User: A methionine, set just after an aspartate and a glycine in a loop, stands out at this site on an SMI1/KNR4 family protein from Enterobacterales.

The target is: MKLDLNKMIIQLKTLMINSAYQIEPPVKKEFFDSILNKSVHSTPSLILNQIAREFYFLLIKQPDYGDFLKHMDGFEYNGLRLFSISNPEPAIKNIFLINEYYRNNDIYRDPVLQERLVIGEDGMSLFTYDAKKDLFEIRDSAASESVYGEFDNFTQLLAEMIASIK

The starting minibinder, 90 residues long, is: MTVKELKEFIQNGARKIINSKSAEQALERARATYEILKIYYKKNGGDQVLSQIGDKAGSILSTAIRILRFDLTERNKEIAINLVKQLLYI

How do they meet?

Advisor: Every structure and binding effect here is a model's prediction, with no assay behind it. That methionine, M124, lies against the binder's second helix, while the third helix stretches from the target's N78 past S141 and A142 to Y108. Each mutant is compared with its parent, the best design so far.

User: Do S to M at position 62 and I to Q at position 65 compromise binding?

Advisor: Yes, severely, by prediction. In the parent's third helix, S62 hydrogen-bonds to target S141, and both S62 and I65 rest against target A142. The mutant cannot be placed reliably. Methionine may crowd a snug spot, or glutamine may be too polar beside alanine. Neither is kept.

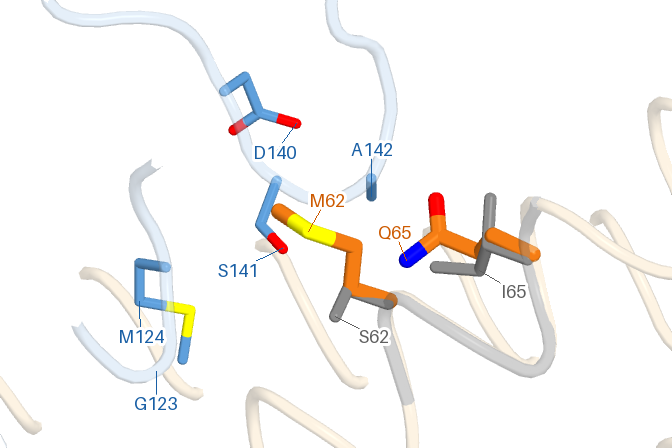
S to M at position 62 and I to Q at position 65, overlaid on the parent's pose near target S141 and A142, with old side chains gray, new ones orange and target residues blue. Throughout, dashed lines are the polar contacts of just the one model drawn; the discussion ignores those that don't recur across predictions.

User: Are L to I at position 37 and I to L at position 67 neutral for binding?

Advisor: No, they are predicted to be detrimental, so the parent stays. Binder residue 37 touches target M124 either way, but where I67 leans on target Y108, leucine only grazes it and neighbouring I107. Moving the side chain's branch point may loosen that fit, though either replacement could be responsible.

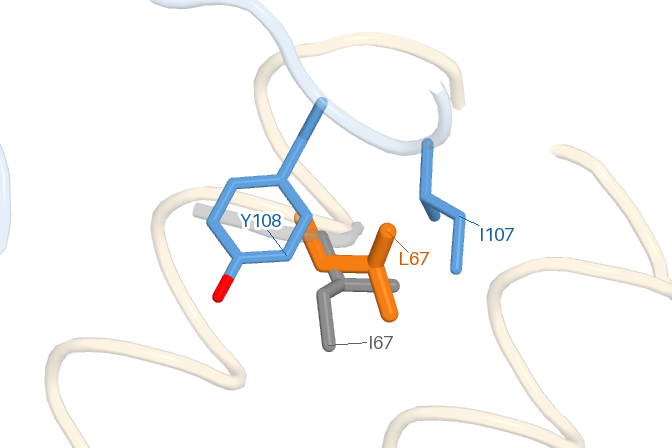
I to L at position 67, with target I107 and Y108.

User: How does Y to F at position 34 with R to P at position 66 stack up against the parent?

Advisor: Behind it in predicted binding, so both are dropped. Without its hydroxyl, binder residue 34 loses hydrogen bonds to target D140 and the M124 backbone. Proline keeps arginine's contact with target Y108 and A142 but loses the hydrogen bonds to S141, and it may also strain the helix.

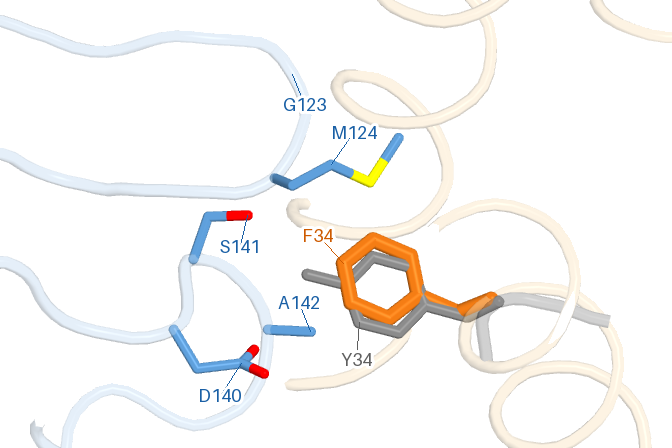
Y to F at position 34, with target M124, D140 and A142.

User: K to Y at position 38 plus S to N at position 62: good idea or bad idea?

Advisor: Bad idea; predicted binding drops sharply, and the parent stands. Its K38 lies along target M124, forms a salt bridge with D140 and hydrogen-bonds to Y148, while its S62 bonds to target S141. The mutant has no dependable docking, so lost charge at 38 and crowding at 62 are only guesses.

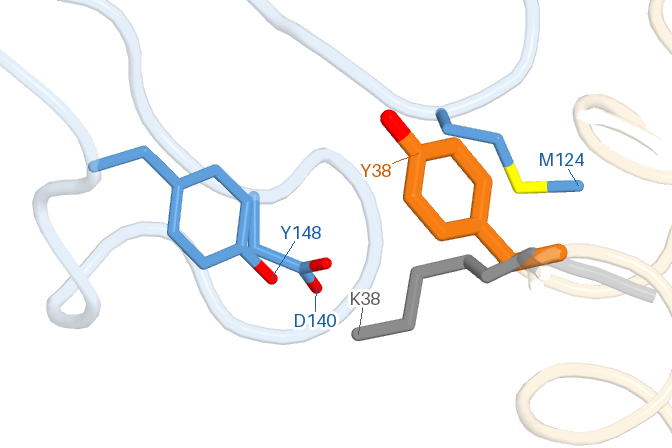
K to Y at position 38, overlaid on the parent's pose, with target M124, D140 and Y148.

User: Do K to L at position 38 and R to Y at position 66 compromise binding?

Advisor: Yes, the computed loss is large, and both are discarded. Again no trustworthy arrangement emerges. Leucine cannot reproduce the lysine's salt bridge to target D140, and a rigid tyrosine may be unable to reach target S141 as arginine does.

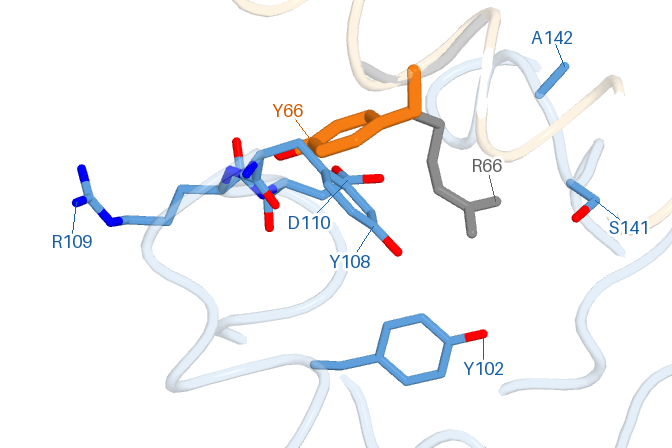
R to Y at position 66, overlaid on the parent's pose, with target Y108, S141 and A142.

User: Is G to K at position 45 a neutral change?

Advisor: No, it is predicted to be beneficial. The glycine, in the loop after the binder's second helix, only brushes target N78 and the C-terminal residues. Lysine reaches target D122 to form a salt bridge and lies against S164 and I165, apparently giving the loop an anchor. This mutant becomes the parent.

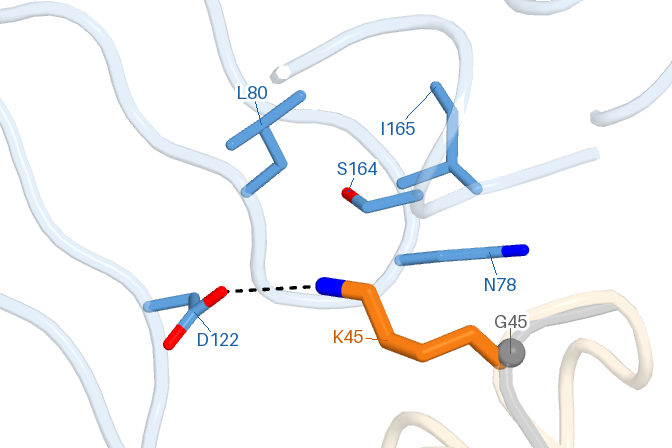
G to K at position 45, with target D122, S164 and I165.

User: How does R to M at position 69 stack up?

Advisor: Far behind the parent in modelled binding. R69, late in the binder's third helix, pairs with target E145, hydrogen-bonds to the A142 backbone and touches A143. Methionine holds no lasting contact, which suggests that arginine's charged, hydrogen-donating tip secures this end. Arginine stays.

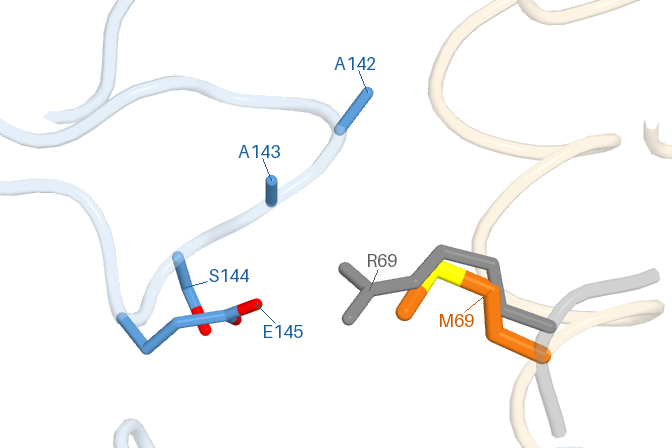
R to M at position 69, with target A142, A143 and E145.

User: D to E at position 55 with R to Y at position 66: good idea or bad?

Advisor: Bad idea; expected binding falls steeply, and neither is kept. The parent's D55 forms a salt bridge with target R81 and a hydrogen bond with the G123 backbone, a geometry that longer glutamate might upset. Like the earlier mutant with tyrosine at 66, this one has no reliable placement, casting suspicion on tyrosine without isolating it.

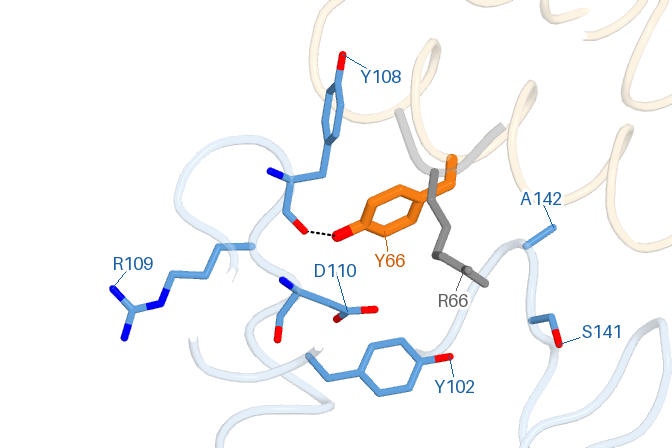
R to Y at position 66, with target Y102, Y108 and S141.

User: Do Q to K at position 52 and S to Q at position 59 compromise binding?

Advisor: No, they are a predicted improvement, and both carry forward. On the binder's third helix, residue 52 only skims target Y21 before and after. Residue 59 goes from faint contact with target R81 and G123 to a backbone hydrogen bond with G123. Serine makes that same bond in the starting design, so the contacts explain little of the gain.

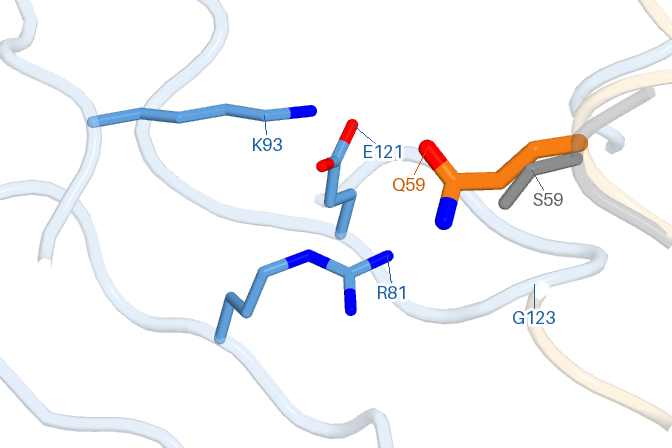
S to Q at position 59, with target R81, K93 and G123.

User: Are K to E at position 45 and Q to N at position 48 neutral?

Advisor: No, they are highly detrimental in the prediction, and the parent stays. Binder residue 45 loses its hold on target D122, N78, S164 and I165, plausibly because D122 repels glutamate. The shorter residue 48 loses a hydrogen bond to the target's S19 backbone, and binder Y41 also lets go of target D122 and its bond to G123.

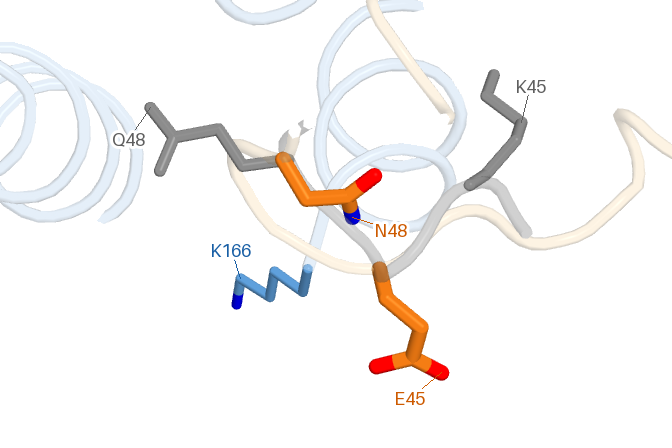
K to E at position 45 and Q to N at position 48, with the parent overlaid on the mutant's pose near target K166.

User: How does S to Y at position 51 with Q to E at position 59 compare with the parent?

Advisor: Behind it in computed binding, so neither is retained. Tyrosine keeps serine's contact with target N78 and adds I165. Glutamate trades the backbone bond to target G123 for a salt bridge with K93, but sits near E121. That repulsion, or the contacts lost by binder Y34 and Y41, may outweigh the additions.

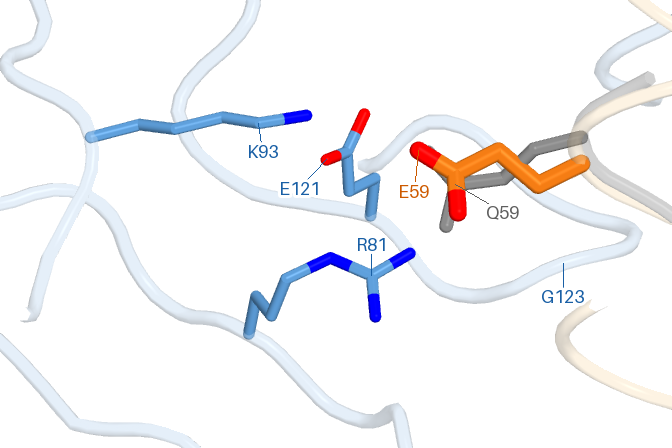
Q to E at position 59, with target K93, E121 and G123.

User: G to L at position 58 and R to K at position 66: good idea or bad?

Advisor: Neither, really. Predicted binding holds about steady, and the parent stays. Leucine settles against target G123 and M124, which glycine hardly reaches, but binder Y34 and L37 lose M124. Lysine keeps most of arginine's contacts, missing the bond to the target's S141 side chain. Gains and losses may cancel.

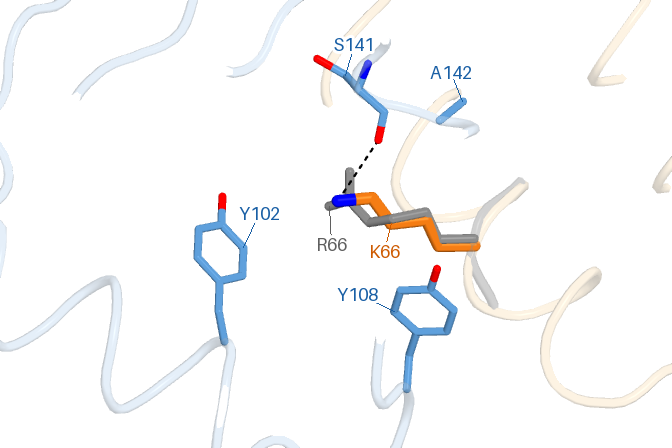
R to K at position 66, with target Y108, S141 and A142.

User: Do Y to F at position 41 and F to Y at position 70 compromise binding?

Advisor: No, the model rates them an improvement, making this the parent. Binder residue 41 gives up its hydrogen bond to the target's G123 backbone, yet its ring stays against D122 and M124. Binder residue 70 keeps target I107 and Y108 and now reaches R109. The hydroxyl at 41 looks dispensable, though neither replacement can be credited alone.

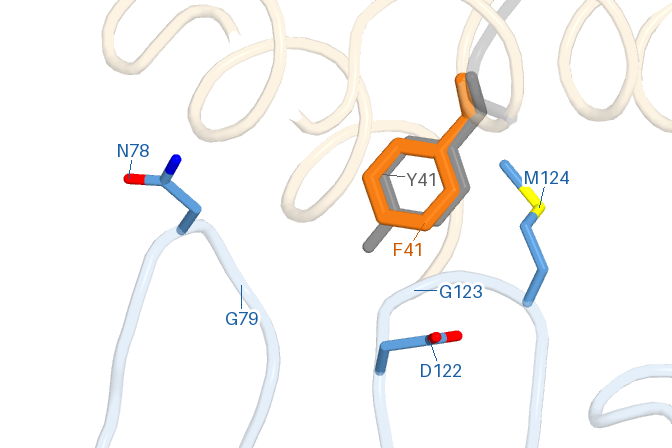
Y to F at position 41, with target D122, G123 and M124.

User: Are Y to R at position 34 and G to K at position 46 neutral?

Advisor: No, they are expected to benefit binding, and both are kept. Arginine preserves tyrosine's hydrogen bond to the target's M124 backbone and turns the one to D140 into a salt bridge. In the binder's loop, lysine bonds to the backbone of target K166, where glycine only brushes N78 and I165. Either could help, and positive charge plausibly suits this acidic site.

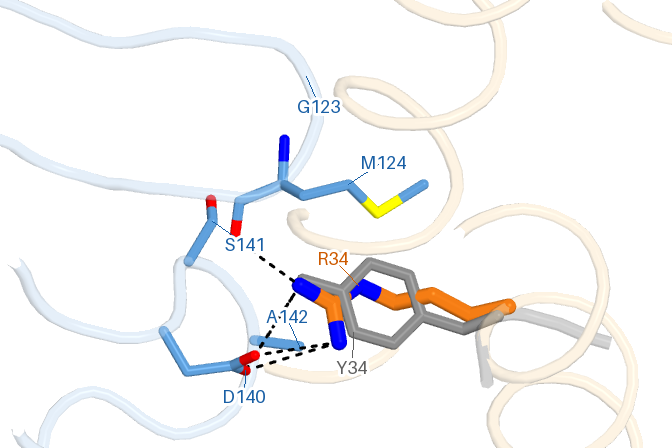
Y to R at position 34, with target M124, D140 and A142.

User: How does F to L at position 41 with K to M at position 46 stack up?

Advisor: Far behind the parent in predicted binding, so both are dropped. Leucine scarcely reaches target M124, whereas the ring covers both it and D122. Methionine touches target K166 without lysine's hydrogen bond. Binder K38 and K45 also lose their salt bridges, suggesting that the disturbance spreads.

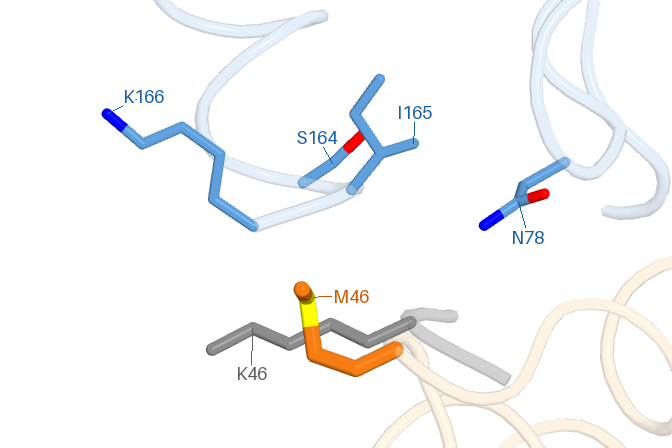
K to M at position 46, with target I165 and K166.

User: S to D at position 62: good idea or bad?

Advisor: Bad idea; modelled binding drops a long way, and serine stays. Aspartate still touches target S141 and A142, even adding a hydrogen bond to S141. However, binder R34 loses target A142, and binder D55 loses its bond to target G123. Together with the methionine and asparagine mutants, this suggests little room here, and negative charge may add to the cost.

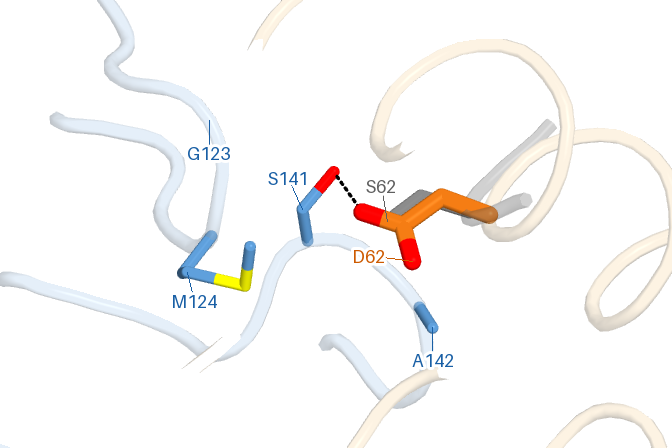
S to D at position 62, with target G123, S141 and A142.

User: Do K to Y at position 38 and N to G at position 76 compromise binding?

Advisor: Yes, by prediction they do, and neither is kept. Tyrosine retains lysine's contact with target M124 but forfeits the salt bridge to D140. Glycine loses only a glancing touch on target I107, though it may loosen the binder's fourth helix. The missing charge is a plausible cause, but is not isolated.

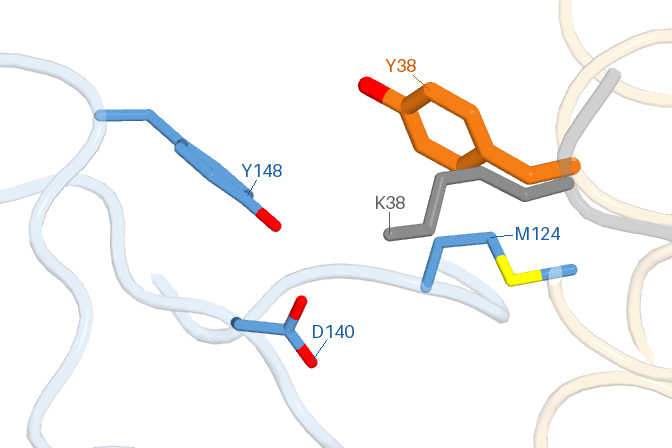
K to Y at position 38, with target M124, D140 and Y148.

User: Is Q to M at position 59 a neutral change?

Advisor: Yes, roughly neutral for predicted binding, so glutamine stays. In this parent it hydrogen-bonds to target K93, whereas methionine rests on target R81 and makes a backbone hydrogen bond with G123. One set of contacts seems to substitute for the other.

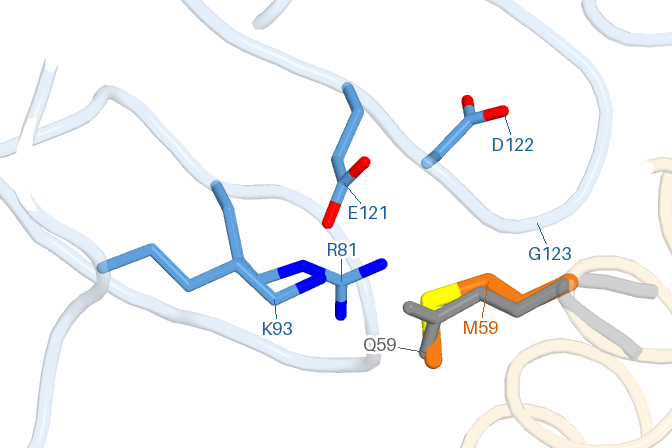
Q to M at position 59, with target R81, K93 and G123.

User: Which design comes out best overall?

Advisor: The current parent, predicted to bind far better than the start, with a confidently modelled interface. It carries forward R34, F41, K45, K46, K52, Q59 and Y70.

Its sequence is: MTVKELKEFIQNGARKIINSKSAEQALERARATREILKIYFKKNKKDQVLSKIGDKAGQILSTAIRILRYDLTERNKEIAINLVKQLLYI

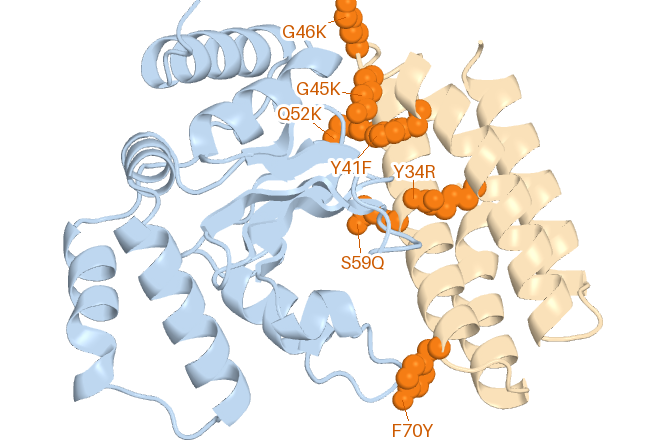
The whole final complex, with the target pale blue, the binder pale orange and side chains that differ from the start as orange spheres.

User: What does this target want from a binder?

Advisor: The predictions favor positive side chains facing its acids: binder R34 and K38 at target D140, binder K45 at target D122, and binder R69 at target E145. Single replacements support 45 and 69, while the evidence for 34 and 38 comes from pairs.

They also favor covering target M124 with leucine at binder position 37 and an aromatic ring at 41, and target I107 and Y108 with isoleucine at 67 and tyrosine at 70. Between those patches, the favored binder has aspartate at 55 for target R81, then a small serine at 62, isoleucine at 65 and a long, positive hydrogen-bond donor at 66 around target S141 and A142. Position 59 accepts glutamine or methionine.

The predictions argue against enlarging residue 62, putting proline or tyrosine at 66, removing the charges that meet the target's acids, or placing glutamate at 45 or 59, near target D122 and E121.